A nanobody against the copper chaperone CopZ

The target is CopZ from Luteimonas, a small copper chaperone.

Target sequence: MEFHVRLGENRIDLGAVEDALQSLDPAALADLDLATRTLRVSTSLDEARIAACLARTGFAVDAGAIERQPSTCCGGCGG

Starting nanobody: QVQLVESGGGLVQAGGSLRLSCAASGRTDDIFIVGWFRQAPGKEREIVGAILWRSGSTYYADSVRGRVTISRDYAQNTVYLQMNSLKPEDTAVYYCAAMTSKDVRFPLREEDFDYWGQGTQVTVSS

In silico complex, binder last:
Amino acid sequence: MEFHVRLGENRIDLGAVEDALQSLDPAALADLDLATRTLRVSTSLDEARIAACLARTGFAVDAGAIERQPSTCCGGCGG
Amino acid sequence: QVQLVESGGGLVQAGGSLRLSCAASGRTDDIFIVGWFRQAPGKEREIVGAILWRSGSTYYADSVRGRVTISRDYAQNTVYLQMNSLKPEDTAVYYCAAMTSKDVRFPLREEDFDYWGQGTQVTVSS
């Protein structure tokens, strides 16, 4: 599954975010859309776990601020 | 330990096109973002656009949006800046720069980039 998180702050540590996500889902990927300042996450984790991972890296967001996408690009993780 | 070398600058007529190249060498696996910057005479250096090294996601400053394209040649570790519909206002020294940190701040600022090329002059005549 793919999720988009709008960056409400002017800063994100993508390395820390990806490490935190991969501690729960080793196949998780995180990337940035530079133009829209959006974090793109590919993972089998749900929004609440994604939000918890982001909070542990100092980038706290509400789970409701995480937008699930209709894409199937994360199908490999889901098996 | 990343080296960047710009090429392709020169004199071009208004309305023309020019493609700049930024060849990366050394520890290129450490690169996260490559940015193109420019500095016109008497002005501060400003971002033109940027590309994520691996994914190819791009960003363009409003002043050049629609007229430039940033792309990457994965085989040659080279980033390109294609500039079209050039205006005299585009006259500047153009720099490529690499950010190796994944701790990203917005807007992208020149102080966040660790490695810089020497710059290449672009002059657009009327």

Numbering is sequential along each chain. The site on CopZ spans roughly L7 to E18 and A30 to R40, with hydrophobic L7, L14, L32 and L34 among charged residues such as R11, D13 and D31. The structures and binding effects described here may be plausible, but they are computed, not measured. All mutations are in the binder, and each variant is built on the working design, the best so far.

1. I51L+L52I+T58V alters CDR2, where L52 rests against target L32 and L34, I51 grazes target L34, and T58 grazes target L34 and A35. The variant is predicted to perform on par with the starting design, which stays. Contacts are unchanged, suggesting that similarly sized side chains fit here.

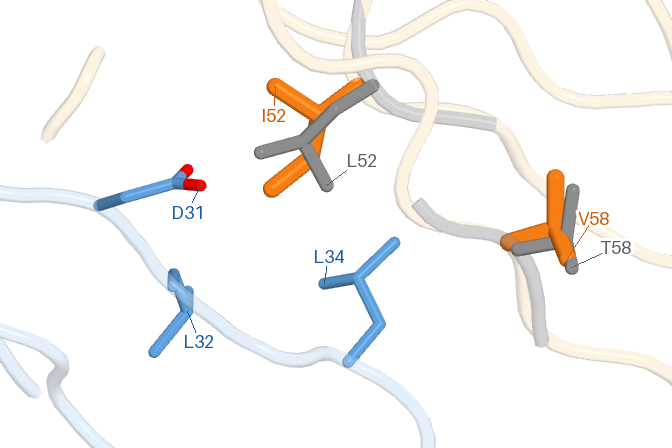
L52I and T58V near target D31, L32 and L34, with old side chains gray, new ones orange and target residues blue. Dashes in these pictures mark polar contacts in a single prediction; only those that persist from model to model count as bonds in the text.

2. P107I replaces a CDR3 proline that only brushes target R37. Modelled binding drops sharply, and no reliable complex emerges. So slight a contact cannot explain this; the proline ring may hold the loop in shape.

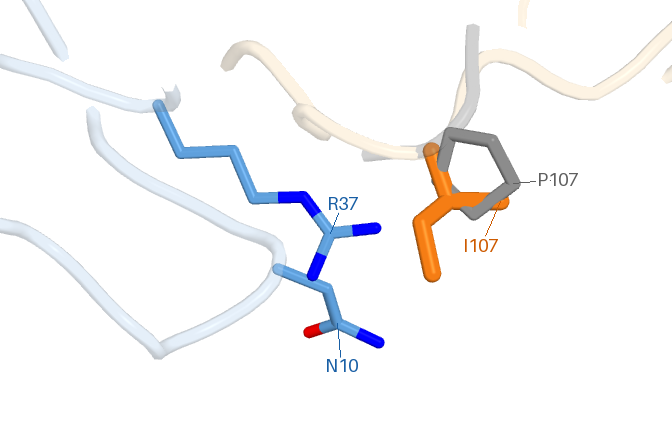
P107I beside target N10 and R37.

3. D103E+R105S+F106Y changes CDR3. D103 salt-bridges target R11 but lies against like-charged target D13, while R105 lies against like-charged target R11. F106 contacts target L7, N10, L34 and R37, with a backbone hydrogen bond to N10. The mutations are expected to lower affinity. E103 keeps both charge interactions and S105 hydrogen-bonds to target R11, but Y106 loses target N10, one possible cause.

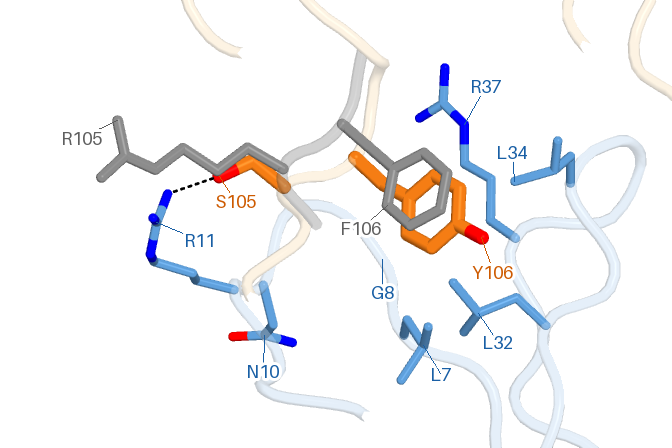
F106Y and R105S with target L7, G8, N10, R11, L32, L34 and R37.

4. L52I+Y59I+K102P again changes L52, along with CDR2's Y59, which leans on target L34, and CDR3's K102, which contacts target G15 and bonds backbone to backbone with target L14. The variant is predicted to bind less well than the working design. These contacts all survive, I59 adds target A35, and binder F106 adds target L32, so contacts leave the loss unexplained.

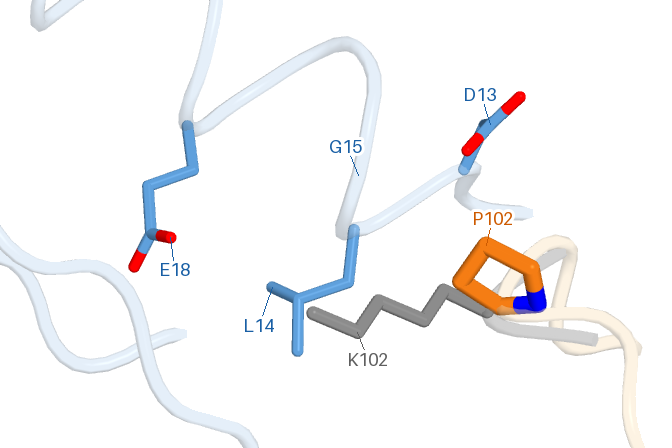
K102P with target D13, L14, G15 and E18.

5. F32Y+A50R+F106I involves all three CDRs: F32 covers target L14 and L32, A50 skims target L34, and F106 sits among target L7, L34 and R37. Predicted performance is far worse, with no dependable binding geometry. Added polarity near the leucines or the lost ring at 106 could be responsible.

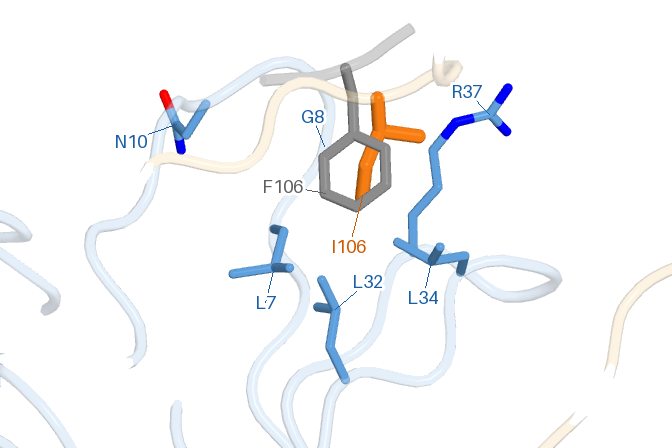
F106I with target L7, G8, N10, L32, L34 and R37.

6. F106R alone replaces the ring lying against target L7, L34 and R37. Computed binding falls steeply, and the binder cannot be placed with confidence. A positive charge probably suits neither the leucines nor the neighbouring arginine.

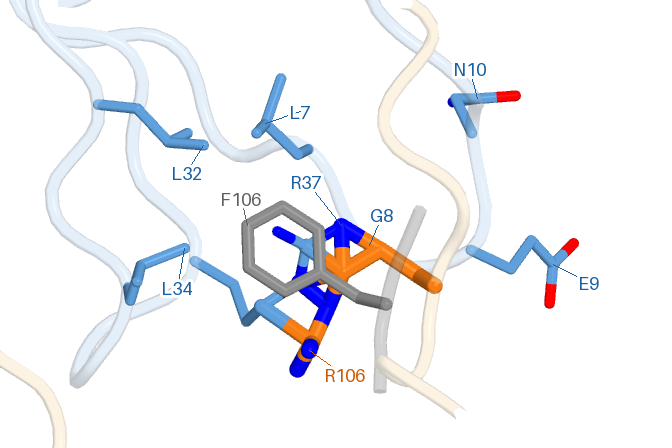
F106R amid target residues including L7, N10, L34 and R37.

7. T58N+P107V changes two light contacts, T58 with target L34 and A35, and P107 with target R37. The pair is expected to weaken binding. N58 grazes only target A35, while V107 still brushes target R37. A shaping role for proline would fit, though N58 may contribute.

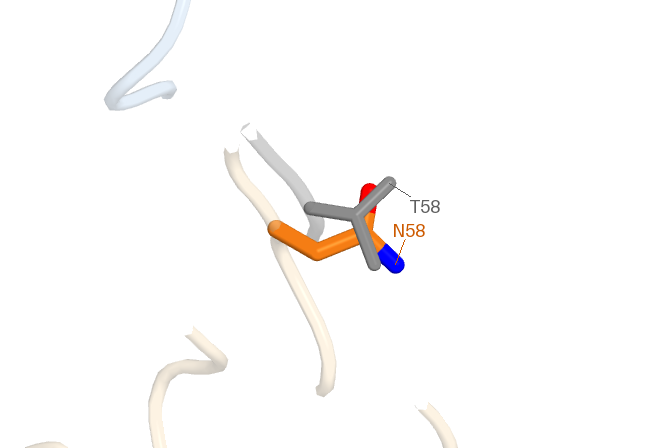
T58N, with no target residue close enough to draw.

8. W53R replaces a CDR2 tryptophan that has no stable target contact. The variant is predicted to bind about as well as the working design and is not kept. R53 also finds no partner, and a new salt bridge from binder R54 to target E18 brings no evident benefit.

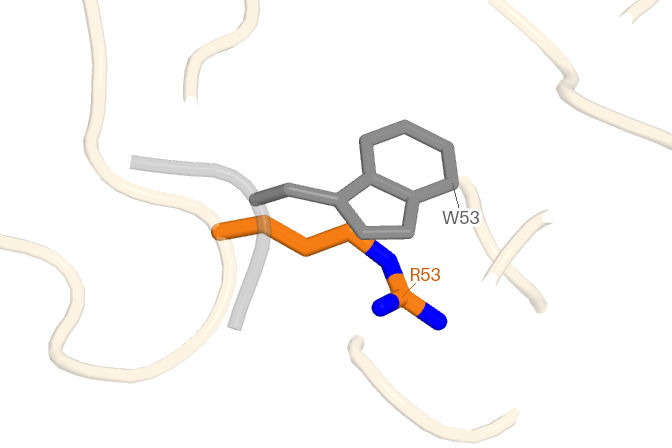
W53R, with no target residue within drawing range.

9. I33P alters a CDR1 residue that just reaches target L34. In the prediction, it performs worse than the working design. P33 loses that contact, although binder K102 gains a salt bridge to target E18. Proline may distort the backbone beside binder F32.

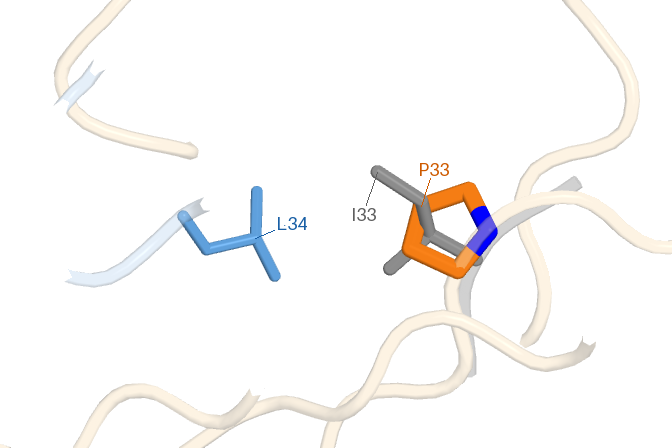
I33P near target L34.

10. S57K+V104M+R105N changes R105, beside target R11, and two other positions. CDR2's S57 lightly touches target L32, D33, L34 and R40, while CDR3's V104 contacts target L32 and pairs with the backbone of target I12. Modelled binding drops greatly, leaving no trustworthy complex. Longer side chains at 57 or 104 may crowd the interface.

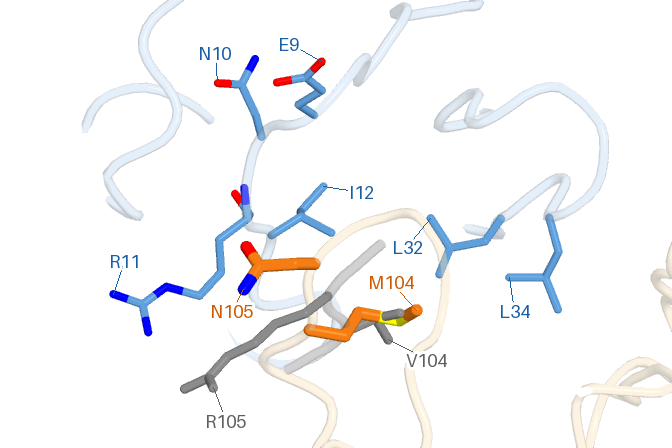
V104M and R105N with target E9, N10, R11, I12, L32 and L34.

11. S55N+K102Q+D103R changes CDR2's S55, hydrogen-bonded to target D31; K102, at target L14 and G15; and D103, between target R11 and D13. The combination is expected to raise affinity and becomes the working design. N55 bonds to both target D31 and the L32 backbone, Q102 adds a bond to the target G15 backbone, and R103 rests on target D13. Binder R54 gains bonds to target A30 and D31. These additions and the relief of repulsion at target D13 plausibly outweigh the lost bonds to target R11 and N10, but no mutation is isolated.

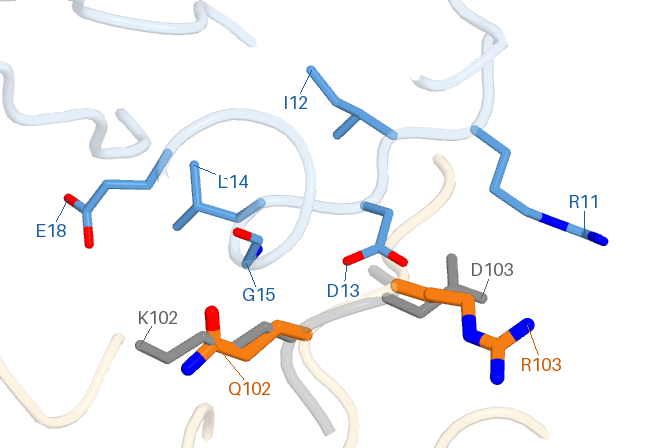
K102Q and D103R with target R11, I12, D13, L14, G15 and E18.

12. Y59F+R105Q alters the residues lying on target L34 and R11, respectively. The variant is predicted to bind about as well as the working design, which stands. F59 keeps its contact and Q105 hydrogen-bonds to target R11. The hydroxyl seems dispensable, and removing the like charge seems insufficient for a gain.

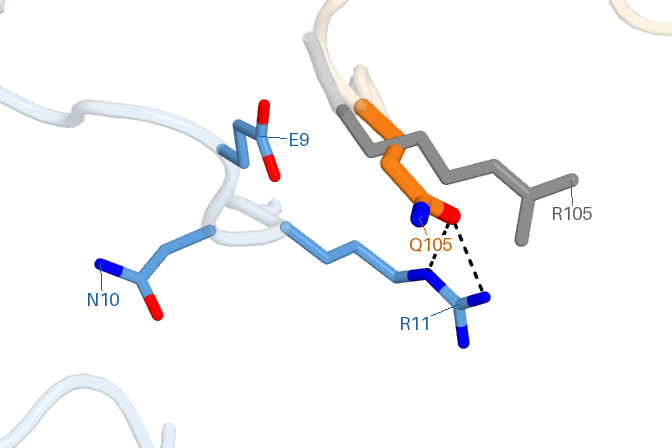
R105Q with target E9, N10 and R11.

13. R54Y+S57P changes CDR2, where R54 salt-bridges target D31 and bonds to the target A30 backbone, and S57 now bonds to the target L34 backbone. The variant is computed to perform far worse, with its placement uncertain. Tyrosine cannot form a salt bridge and proline cannot donate a hydrogen bond, so either may be at fault.

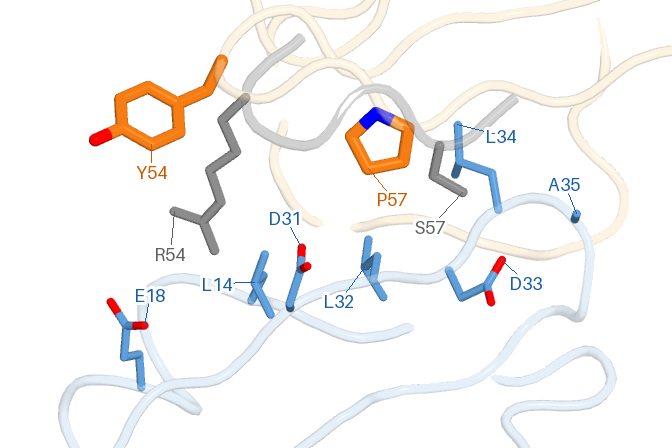
S57P and R54Y with target L14, E18 and D31 through A35.

14. N55S+Q102L replaces N55, bonded to target D31 and L32, and Q102, bonded to target L14 and G15. Binding drops, according to the model. L102 keeps the backbone bond to target L14, but S55 scarcely reaches target D31, and binder R54 loses its salt bridge there. Weakening this polar network is a likely contributor.

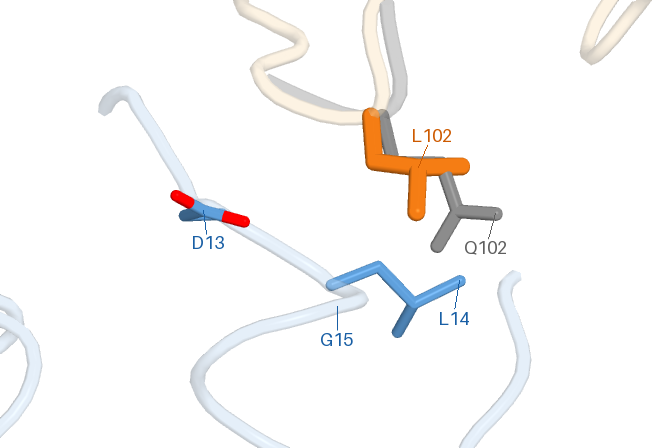
Q102L with target D13, L14 and G15.

15. S57T+R103L+F106R changes S57, bonded to target L34; R103, on target D13; and F106, against target L7, L34 and R37. Affinity is expected to fall greatly, and no convincing complex results. F106R is similarly damaging alone in variant 6, so the other two cannot be judged.

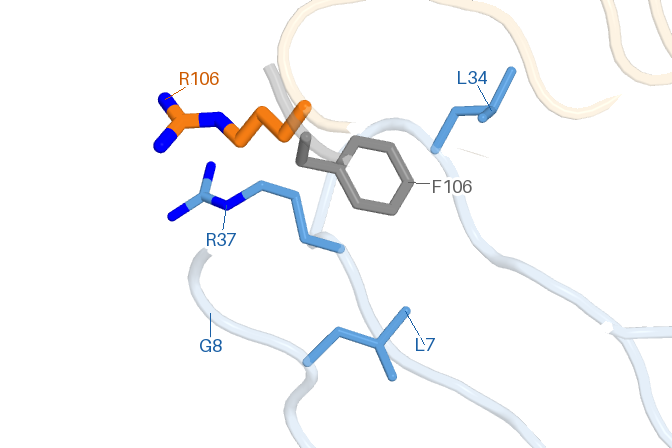
F106R with target L7, G8, L34 and R37.

16. R105W replaces the CDR3 arginine pressed against target R11. The variant is predicted to bind better and becomes the working design. W105 lies on target R11, binder F106 regains its backbone bond to target N10, and binder P107 settles against target E9 and R37. Since glutamine brings no gain in variant 12, the broad aromatic face, a good partner for arginine, probably matters beyond charge removal.

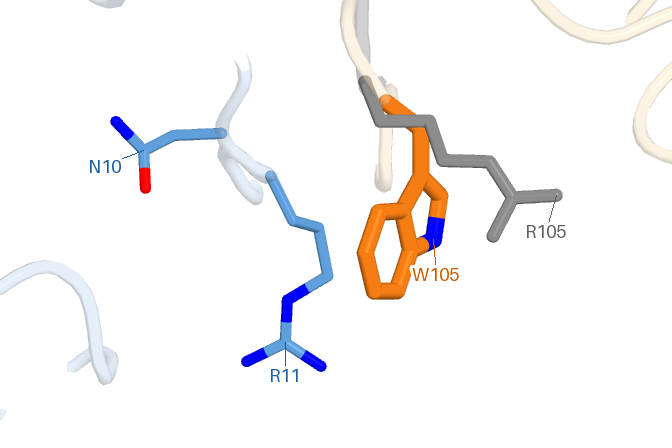
R105W with target N10 and R11.

17. S57G+Q102Y+P107N changes S57, bonded to target L34; Q102, bonded to target L14 and G15; and P107, against target E9 and R37. Predicted performance is far below the working design, without a reliable structure. Losing proline and adding glycine may loosen both loops, though the bulky tyrosine could also matter.

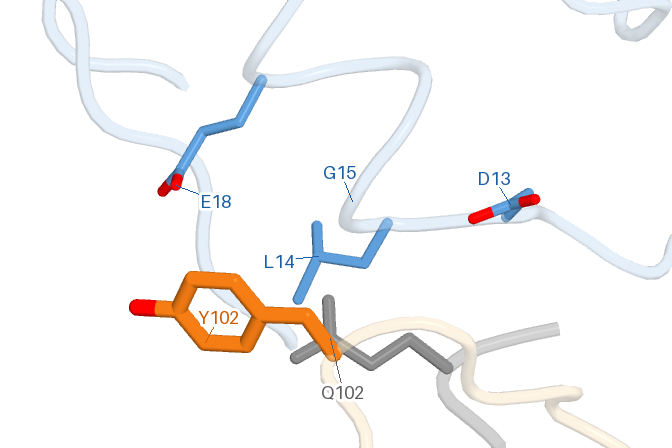
Q102Y with target D13, L14, G15 and E18.

18. W53R+Q102K changes W53, still without a steady partner, and returns Q102, bonded to target L14 and G15, to lysine. Modelled binding rises, and both mutations are kept. R53 makes no lasting contact, K102 retains only the backbone bond to target L14, and binder V104 gains contact with target L32. These contacts hardly explain the gain. Added positive charge may suit the acidic target, although W53R alone is neutral in variant 8.

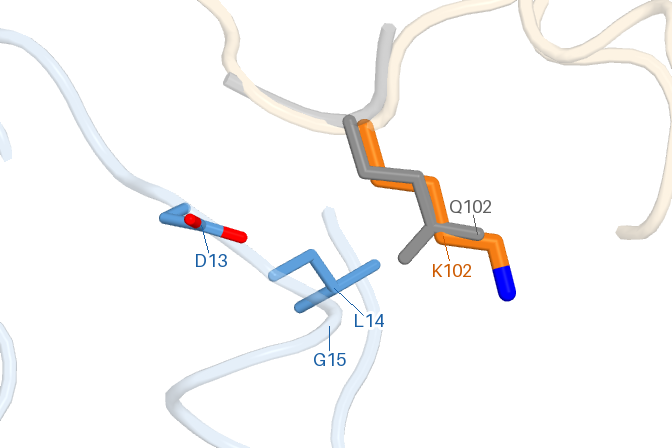
Q102K with target D13, L14 and G15.

The best design is variant 18. It carries W53R+S55N+D103R+R105W relative to the start and is predicted to bind far better, with a confidently modelled interface.

Final sequence: QVQLVESGGGLVQAGGSLRLSCAASGRTDDIFIVGWFRQAPGKEREIVGAILRRNGSTYYADSVRGRVTISRDYAQNTVYLQMNSLKPEDTAVYYCAAMTSKRVWFPLREEDFDYWGQGTQVTVSS

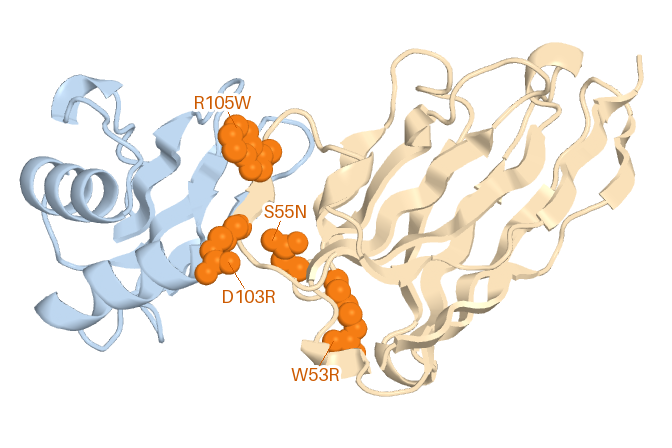
The final complex, with target pale blue, binder pale orange and side chains that differ from the start as orange spheres.

The predictions favor a CDR3 whose backbone at 102, 104 and 106 hydrogen-bonds to target L14, I12 and N10. Its preferred side chains are arginine at 103 to pair with target D13, valine at 104 against target L32, tryptophan at 105 on target R11, phenylalanine at 106 against target L7 and L34, and proline at 107.

Elsewhere they favor hydrophobic binder residues at 32, 52 and 59 over the target leucines. Alongside lies a polar CDR2 network, with R54 bridging target E18 and D31, N55 bonding to target D31 and L32, and S57 and T58 holding the target backbone at L34 and A35.

The clearest things to avoid are arginine at binder 106, replacing the proline at 107, and introducing proline at 33. Every variant that changes binder S57 is also predicted to fare far worse, though always in company with other mutations.